# Shaping an antibody against a HicA family toxin

A glutamine on one of the target's helices sits where both antibody chains reach it. The target is a HicA family addiction module toxin from Cyanobacteriota, and the binder is an antibody Fv.

Target sequence: MPKKVRELKSILKQAGFTHKPAKGSHSKWKHPKLSTSIIIAGKDGDDAKSYLEKEVNEALEELNKIEQEEREEQEKKQE

Starting design: VH: QVQLVQSGAEVKKPGASVKVSCKASGYTFTSYLIHWVRQAPGQGLEWMGYIQPGDGDTKYHQNFKDRVTMTRDTSISTAYMELSRLRSDDTAVYYCARPDDGVPGLGSGAYWGQGTTVTVSS VL: DIVMSQSPSSLSASVGDRVTITCKSSQSLDFKGISGFLLAWYQQKPGKSPKLLIYWASNRASGVPDRFSGSGSGTDFTLTISSLQPEDFATYYCQQSLDTITFGQGTKLEIK

Backbone model:
């Protein structure tokens, strides 16, 4: 089953994204380590569209990769 | 290096309030949630809520929403959790924690504070 | 809240045993092509903060020995220790992170 819009917002917030209001009922979600943003439209109770779920998933995978690279760099400096 | 350092142990009487601090360093404080989790002696982990330090937005677990207030001071990178109307069953270790990037929920052990013991006794 | 039911509540086992702990959620914890995306496992030793073992139901966190594995999807998840070591004596928690955060009640693993 698709996630609700509210649930995607919670996932992003928990992963370190912040948001600002955009035009209409939209919100723009950014993370300081990512250059791209995610636009979320719709009411919190709506089912999320498949493309939005994909965008959120890809952003989280990219963040995870960045986090792993930063940990590896810090471990090298501590040696 | 990410570090969360909490305030020291507290002993309180029933009916009082306690305010625990969590000072963050090694990252951009306003970019990540701070979660608060507690653990009573011999019991499991209990999520209390979180604060988004950038705008002060909070989310509280239903069991605490009437008694908990989470705040922050961004000028000193410090989050606070205040629990009021204390009862003996609020005796616990209270932790602050930050998420890992890209992993929803709480972070690894290094992203947890050391814990603050609060003892509520008459 | 999503209810997390963990089983068993406690378990005694010997060094070298295979140990299995289960966790069931009241809602799916999958997310777009990633089974168990919202499901994590933590280990906690007495007097210590919890340590992340498994995220996304099956991904080992950095530094976690490969005897720890996670599996499952949807609402049913399993943590397995393939050959129990003395240092694995601890309490284990599953955690969901969909909207709020909920932990399972914990499984205390004791060495016989």
């Amino acid at each position: 089953m698709p996630k609700k819009v509210r649930e995607l917002k919670s996932i992003l917030k928990q992963a370190g994204f912040t948001h600002k209001p955009a035009k209409g009922s939209h919100s723009k979600w950014k993370h300081p380590k990512l250059s791209t943003s995610i636009i979320i439209a719709g009411k919190d109770g709506d089912d999320a569209k498949s493309y939005l779920e994909k965008e959120v998933n890809e952003a989280l995978e990219e963040l995870n990769k960045i986090e792993q690279e930063e940990r590896e760099e810090q471990e090298k400096k501590q040696e | 290096q990410v570090q969360l350092v909490q305030s020291g142990a507290e002993v309180k009487k029933p009916g009082a309030s306690v305010k625990v601090s969590c000072k963050a360093s090694g990252y951009t404080f306003t970019s990540y949630l701070i979660h608060w989790v507690r653990q009573a002696p011999g019991q499991g982990l209990e999520w209390m809520g979180y604060i988004q330090p950038g705008d002060g937005d909070t989310k509280y677990h239903q069991n605490f929403k009437d008694r908990v207030t989470m705040t922050r001071d961004t000028s000193i990178s410090t989050a606070y959790m205040e629990l009021s109307r204390l009862r003996s069953d609020d005796t616990a270790v209270y932790y602050c924690a930050r998420p890992d990037d890209g992993v929803p929920g709480l972070g690894s052990g290094a992203y947890w504070g050391q814990g603050t013991t609060v003892t509520v006794s008459s | 809240d999503i209810v997390m039911s963990q089983s068993p509540s406690s378990l005694s086992a010997s060094v070298g045993d295979r140990v299995t702990i289960t966790c069931k959620s009241s809602q799916s914890l999958d997310f777009k092509g990633i089974s168990g995306f919202l499901l994590a496992w933590y280990q906690q030793k007495p007097g210590k903060s919890p340590k992340l073992l498994i995220y996304w139901a099956s991904n080992r966190a950095s530094g976690v020995p490969d005897r720890f594995s996670g599996s499952g999807s949807g609402t049913d998840f399993t943590l397995t220790i393939s050959s129990l070591q003395p240092e694995d004596f601890a309490t284990y928690y599953c955690q969901q992170s969909l909207d709020t955060i909920t932990f399972g009640q914990g499984t205390k693993l004791e060495i016989k």

Every structure and binding effect here is computed rather than measured. Binder residues are marked HC (heavy chain) or LC (light chain), and unmarked residues are the target's. Numbering runs sequentially along each chain, without an antibody scheme.

Our glutamine is Q14. It shares a helix with I11 and K13, while another helix presents L60, E67 and R71. The starting design is our current lead.

## HC G54F

HC G54, in CDR-H2, has no lasting contact with the target. Before I order HC G54F, tell me: should it hurt binding?

Prediction: No, it is essentially neutral. The phenylalanine finds no steady partner either, which probably explains why. The current lead stays.

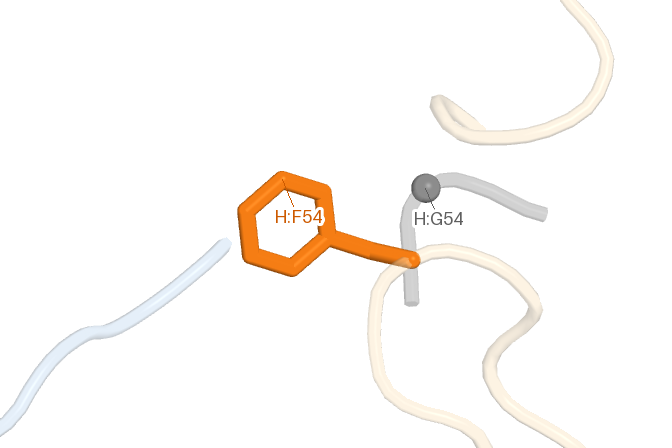
HC G54F, with the old residue gray and the new orange; target residues, blue in close-ups, are too distant to appear. In every panel, a dashed line is a polar contact in that particular model; the text counts only contacts that most of the models share.

## LC F31P

LC F31, in CDR-L1, nestles against K3, L8, E53, V56 and N57. With proline here, would the binder hold on more firmly?

Prediction: No, less firmly. This variant has no reliable pose, so its contacts are unknown. Proline plausibly gives up the ring's packing and constrains the loop. We keep phenylalanine.

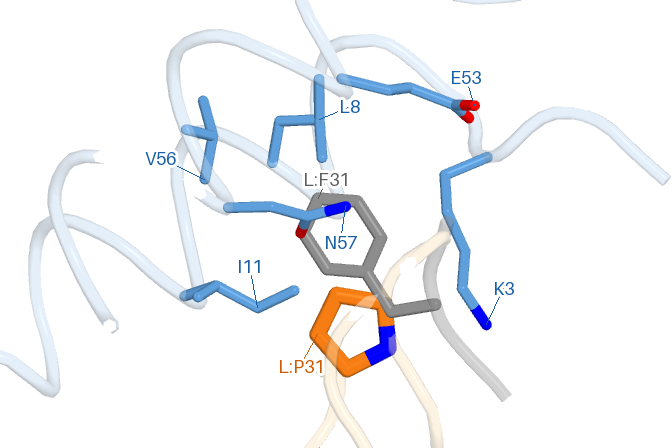
LC F31P with target K3, L8, I11, E53, V56 and N57.

## LC W56R

LC W56, in CDR-L2, rests against E61. Does replacement with arginine reduce affinity?

Prediction: No, it leaves affinity about as it is. Arginine makes no steady contact, the HC D101 salt bridge to K33 goes, and LC I34 leaves N57. These interactions seem dispensable, and the current lead stands.

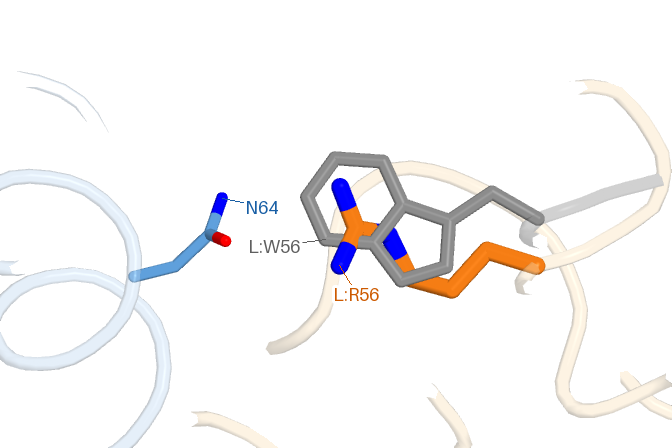
LC W56R near target N64, with the old binder overlaid on the new pose.

## HC G54F and HC D100F

HC G54 has no steady partner, while HC D100, in CDR-H3, pairs with R71 but lies near negatively charged E67. Does phenylalanine at both positions improve binding?

Prediction: Yes, an improvement, and both are carried forward. HC F54 only grazes T18, and HC F100 brushes Q14. Since HC G54F alone is neutral, HC D100F probably matters, by itself or in combination. Less repulsion from E67 may contribute.

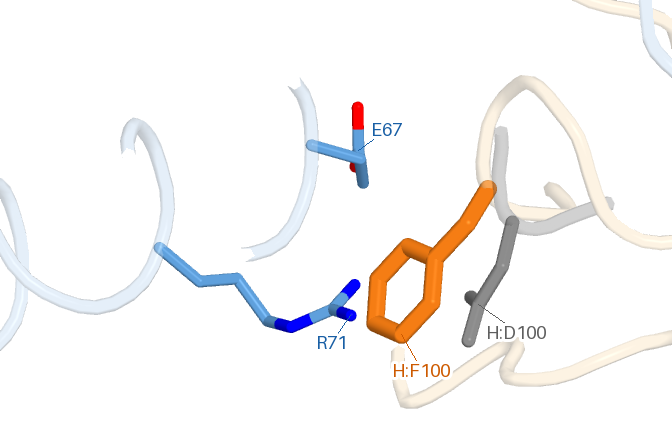
HC D100F with target E67 and R71.

## HC P104R and LC S28N

HC P104, in CDR-H3, leans on Q14, and LC S28, in CDR-L1, just reaches K3. Before I order arginine and asparagine in their respective places, should we expect binding to suffer?

Prediction: No, the pair actually helps and joins the current lead. HC R104 lies against R71 despite their like charges, and LC N28 has no steady contact. The contacts do not explain the gain, and neither replacement can claim it alone.

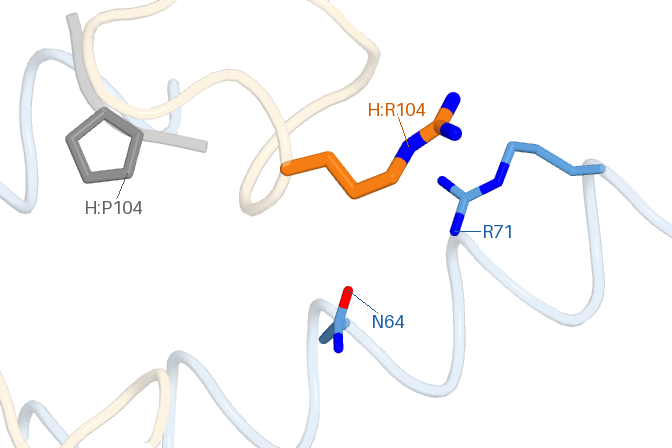
HC P104R with target N64 and R71, the old binder overlaid on the new pose.

## HC Q52N

HC Q52, in CDR-H2, skims G16, F17 and T18. Would asparagine give a firmer hold?

Prediction: Yes, firmer, and we keep it. Asparagine skims the same residues, but HC Y50 now meets Q14, HC F54 meets P32 and HC D55 meets T18. LC D99 loses its backbone hydrogen bond to S10. The shorter amide may let its neighbours settle closer.

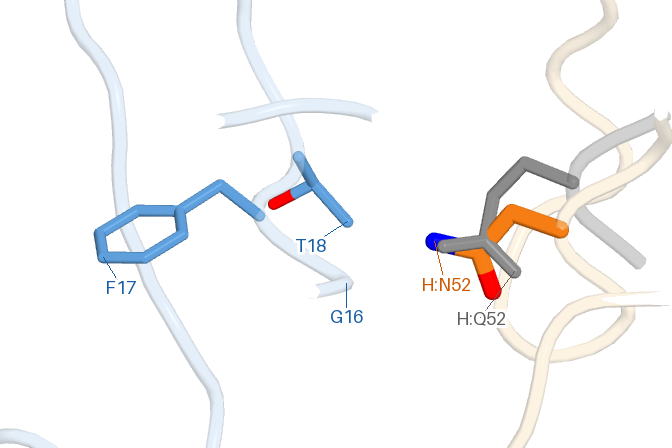
HC Q52N with target G16, F17 and T18.

## HC L106D

HC L106, in CDR-H3, sits against I11, Q14 and A15. Does aspartate here reduce affinity?

Prediction: Yes, it reduces it greatly. Aspartate lies against R71 instead, and despite new contacts elsewhere, HC D57 loses its bonds to K13 and H19. A charge probably cannot settle on the largely nonpolar patch that leucine covers. Leucine stays.

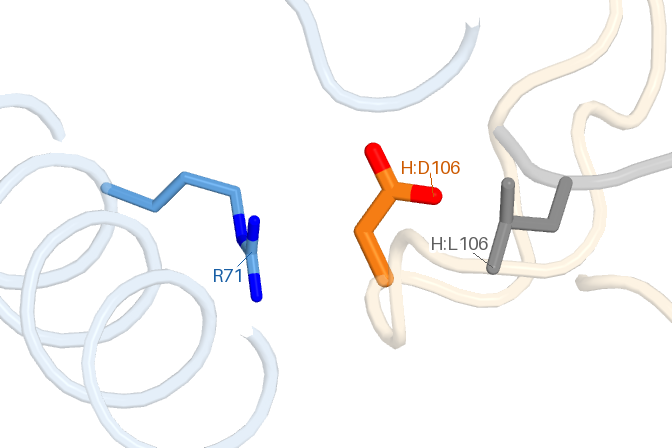
HC L106D with target R71, the old binder overlaid on the new pose.

## HC L106Y

Consider HC L106 again, on I11, Q14 and A15. Does the tyrosine variant represent an improvement in binding?

Prediction: No, a regression. Tyrosine keeps I11 and Q14 but loses A15, although the LC L98 backbone gains a hydrogen bond to S10. The patch seems to suit a compact aliphatic side chain, so we retain leucine.

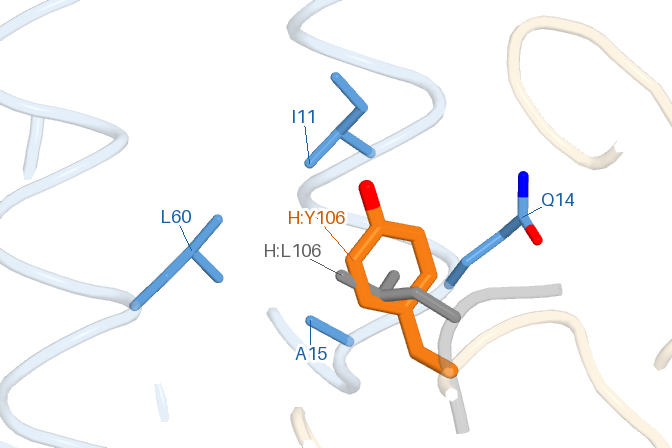
HC L106Y with target I11, Q14, A15 and L60.

## HC R104W and LC T100Q

HC R104 lies against R71, and LC T100, in CDR-L3, lightly touches S10 and Q14. Before HC R104W and LC T100Q go on the order sheet, tell me: do they hurt?

Prediction: Yes, binding suffers, and neither is kept. Tryptophan meets N64 with a hydrogen bond, while glutamine keeps threonine's light contacts. HC D57 loses H19 and HC D101 loses its packing on E67. Those losses may matter, but we cannot divide the blame.

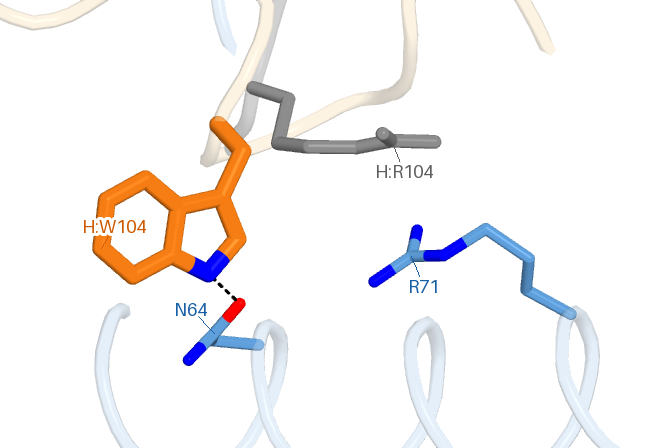
HC R104W with target N64 and R71.

## HC N52Q and HC G102P

HC N52 skims G16, F17 and T18, and the backbone of HC G102, in CDR-H3, hydrogen bonds to E67. With glutamine and proline respectively, would the grip be firmer?

Prediction: No, less firm, so the current lead stays. Glutamine bonds to the G16 backbone, and proline rests on A15 and E67, but HC G102's bond to E67 disappears, as does HC V103's. Proline's lack of a backbone NH may contribute, though undoing HC Q52N could also explain the decline.

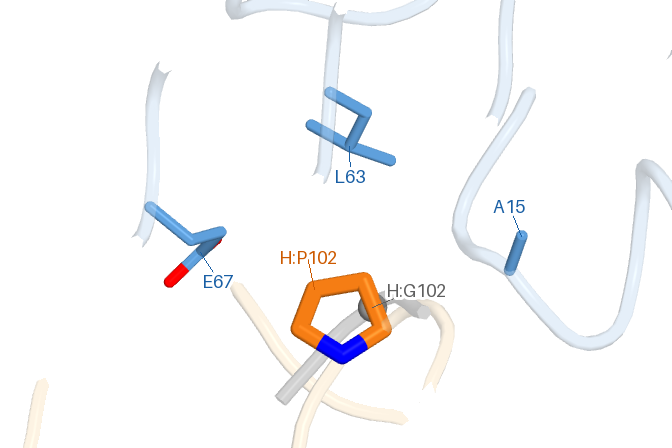
HC G102P with target A15, L63 and E67.

## LC L39F

LC L39, in CDR-L1, makes no steady contact with the target. Does phenylalanine here reduce affinity?

Prediction: No, it raises it, and this variant becomes the current lead. Phenylalanine has no steady contact either. However, LC F31 gains K3 and V56 while leaving I11, and the LC N28 backbone bonds to K3. LC G33 releases N57, and HC R104 stops resting on R71. The benefit is probably indirect, through a reshaped loop.

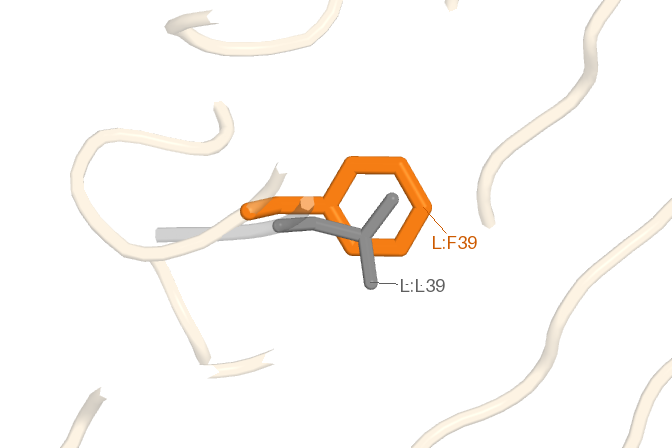
LC L39F, with no target residue near enough to draw.

## HC L33I and HC F100N

HC L33, in CDR-H1, presses on Q14, while HC F100 now just grazes R71. Does the variant with isoleucine and asparagine, respectively, improve binding?

Prediction: No, a regression, and both are dropped. Isoleucine still meets Q14, but asparagine has no steady partner. HC D101 shifts from E67 toward R71, and HC V103 leaves L63. The ring may support CDR-H3, although neither replacement is tested alone.

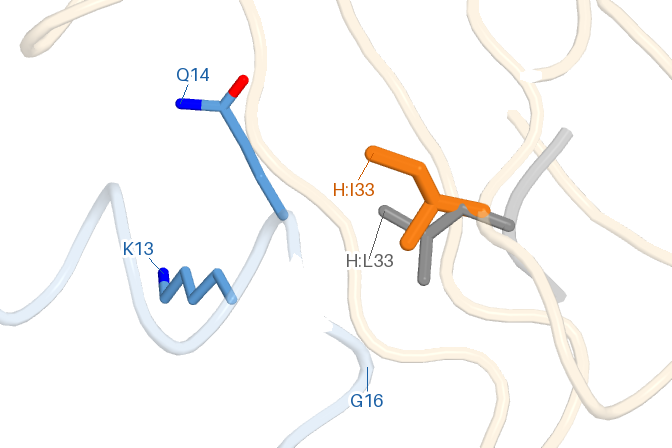
HC L33I with target K13, Q14 and G16.

## LC F37L

LC F37, in CDR-L1, lies against L60. Before I order leucine here, would you expect it to hurt?

Prediction: No, it is essentially neutral, and the current lead is unchanged. Leucine only brushes I11 and L60. LC F31 trades K3 and L8 for I11, and LC W56 picks up N64. Gains and losses may roughly cancel.

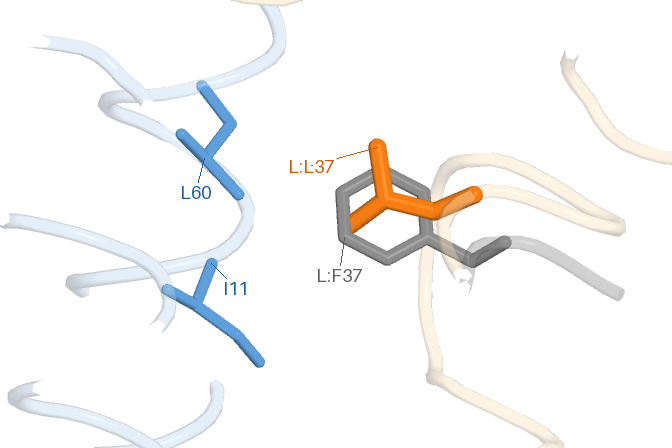
LC F37L with target I11 and L60.

## LC L98W

LC L98, in CDR-L3, fits against K3 and E7. Would tryptophan hold the target more firmly?

Prediction: No, far less firmly. Tryptophan touches K3 and I11, and its backbone bonds to S10, but HC L106 loses I11 and LC F31 loses V56 and L60. The bulky ring appears to displace useful hydrophobic contacts. We keep leucine.

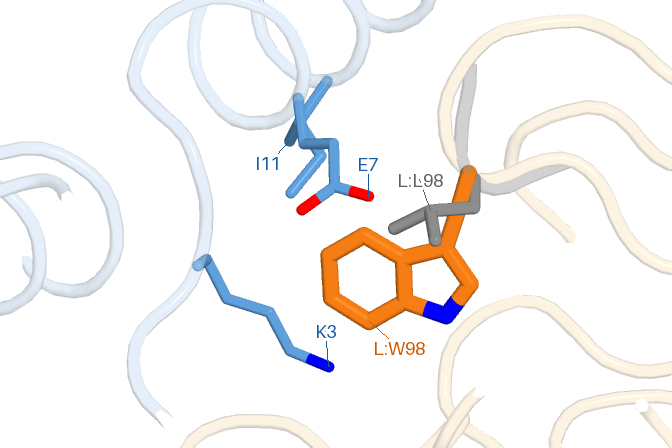
LC L98W with target K3, E7 and I11.

## HC D101L

HC D101, in CDR-H3, forms a salt bridge with R71 while lying against like-charged E67. Does leucine here reduce affinity?

Prediction: Yes, sharply, so aspartate stays. Leucine meets K33, L63 and E67, and its backbone bonds to E67. Yet the R71 bridge goes, along with HC D57's bridge to K13, HC G102's bond to E67 and HC V103's contact with L63. Aspartate may help position the whole loop.

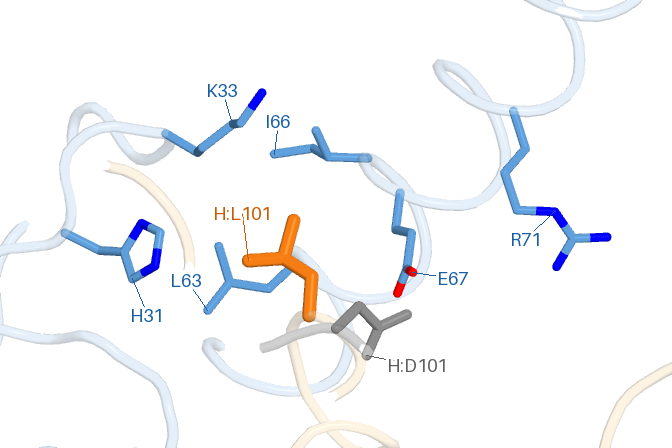
HC D101L with target H31, K33, L63, I66, E67 and R71.

## HC G102E and HC R104Y

The HC G102 backbone bonds to E67, and HC R104 sits near R71. Does the variant with glutamate and tyrosine, respectively, represent an improvement?

Prediction: No, a regression, and neither is kept. Glutamate retains the backbone bond, touches A15 and bonds to H31, but brings negative charge against E67. Tyrosine rests on N64 and bonds to it, while LC F31 loses L60. Repulsion is a plausible cause, but either replacement could be responsible.

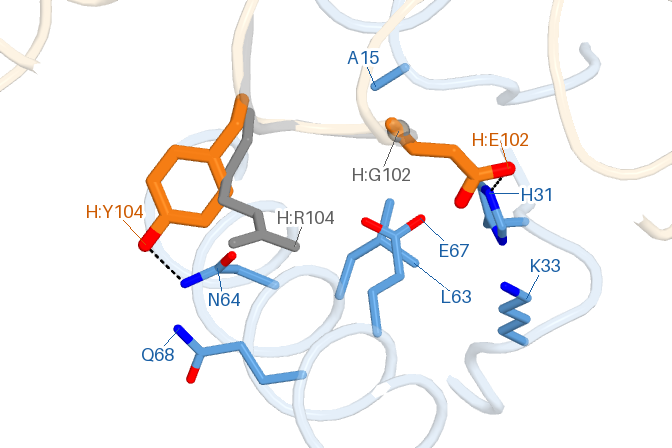
HC G102E and HC R104Y with target residues including A15, H31, N64 and E67.

## What does this target want?

The best design overall carries HC Q52N, HC G54F, HC D100F, HC P104R, LC S28N and LC L39F. It is predicted to bind far better than the start, with a confidently modelled interface.

Final design: VH: QVQLVQSGAEVKKPGASVKVSCKASGYTFTSYLIHWVRQAPGQGLEWMGYINPFDGDTKYHQNFKDRVTMTRDTSISTAYMELSRLRSDDTAVYYCARPFDGVRGLGSGAYWGQGTTVTVSS VL: DIVMSQSPSSLSASVGDRVTITCKSSQNLDFKGISGFLFAWYQQKPGKSPKLLIYWASNRASGVPDRFSGSGSGTDFTLTISSLQPEDFATYYCQQSLDTITFGQGTKLEIK

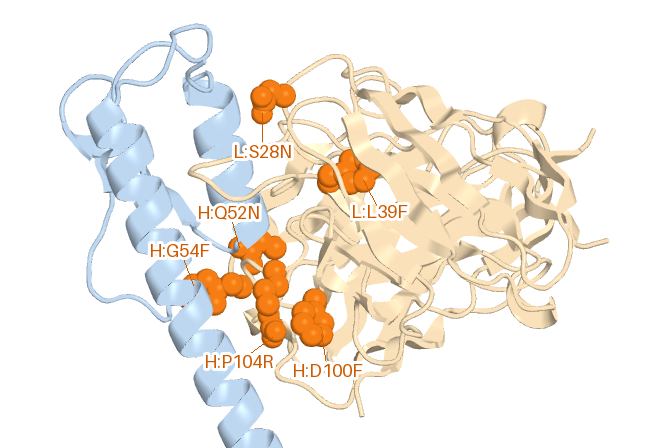
The final complex, with the target pale blue, the binder pale orange and the changed side chains as orange spheres.

The predictions favor well-fitted hydrophobic side chains across the helices: an aromatic ring at LC 31 against L8, V56 and L60, leucine at HC 106 against I11, Q14 and A15, and leucine at LC 98 beside K3 and E7. HC L33, HC Y50 and the LC S97 backbone also gather around Q14.

Around that centre, the favored design keeps aspartates facing positive charges: HC D57 with K13, HC D101 with R71 and LC D99 with R6. Only HC D101 is tested directly.

The predictions also reward residues that scarcely reach the target: a short amide at HC 52, and phenylalanine at LC 39 and probably HC 100. Glycine at HC 102 and arginine at HC 104 are favored more tentatively, since they change only alongside other replacements.

What should we avoid? The predictions argue against proline at LC 31, aspartate or tyrosine at HC 106, tryptophan at LC 98 and leucine at HC 101. Whenever a replacement gains a contact, ask what its neighbours give up.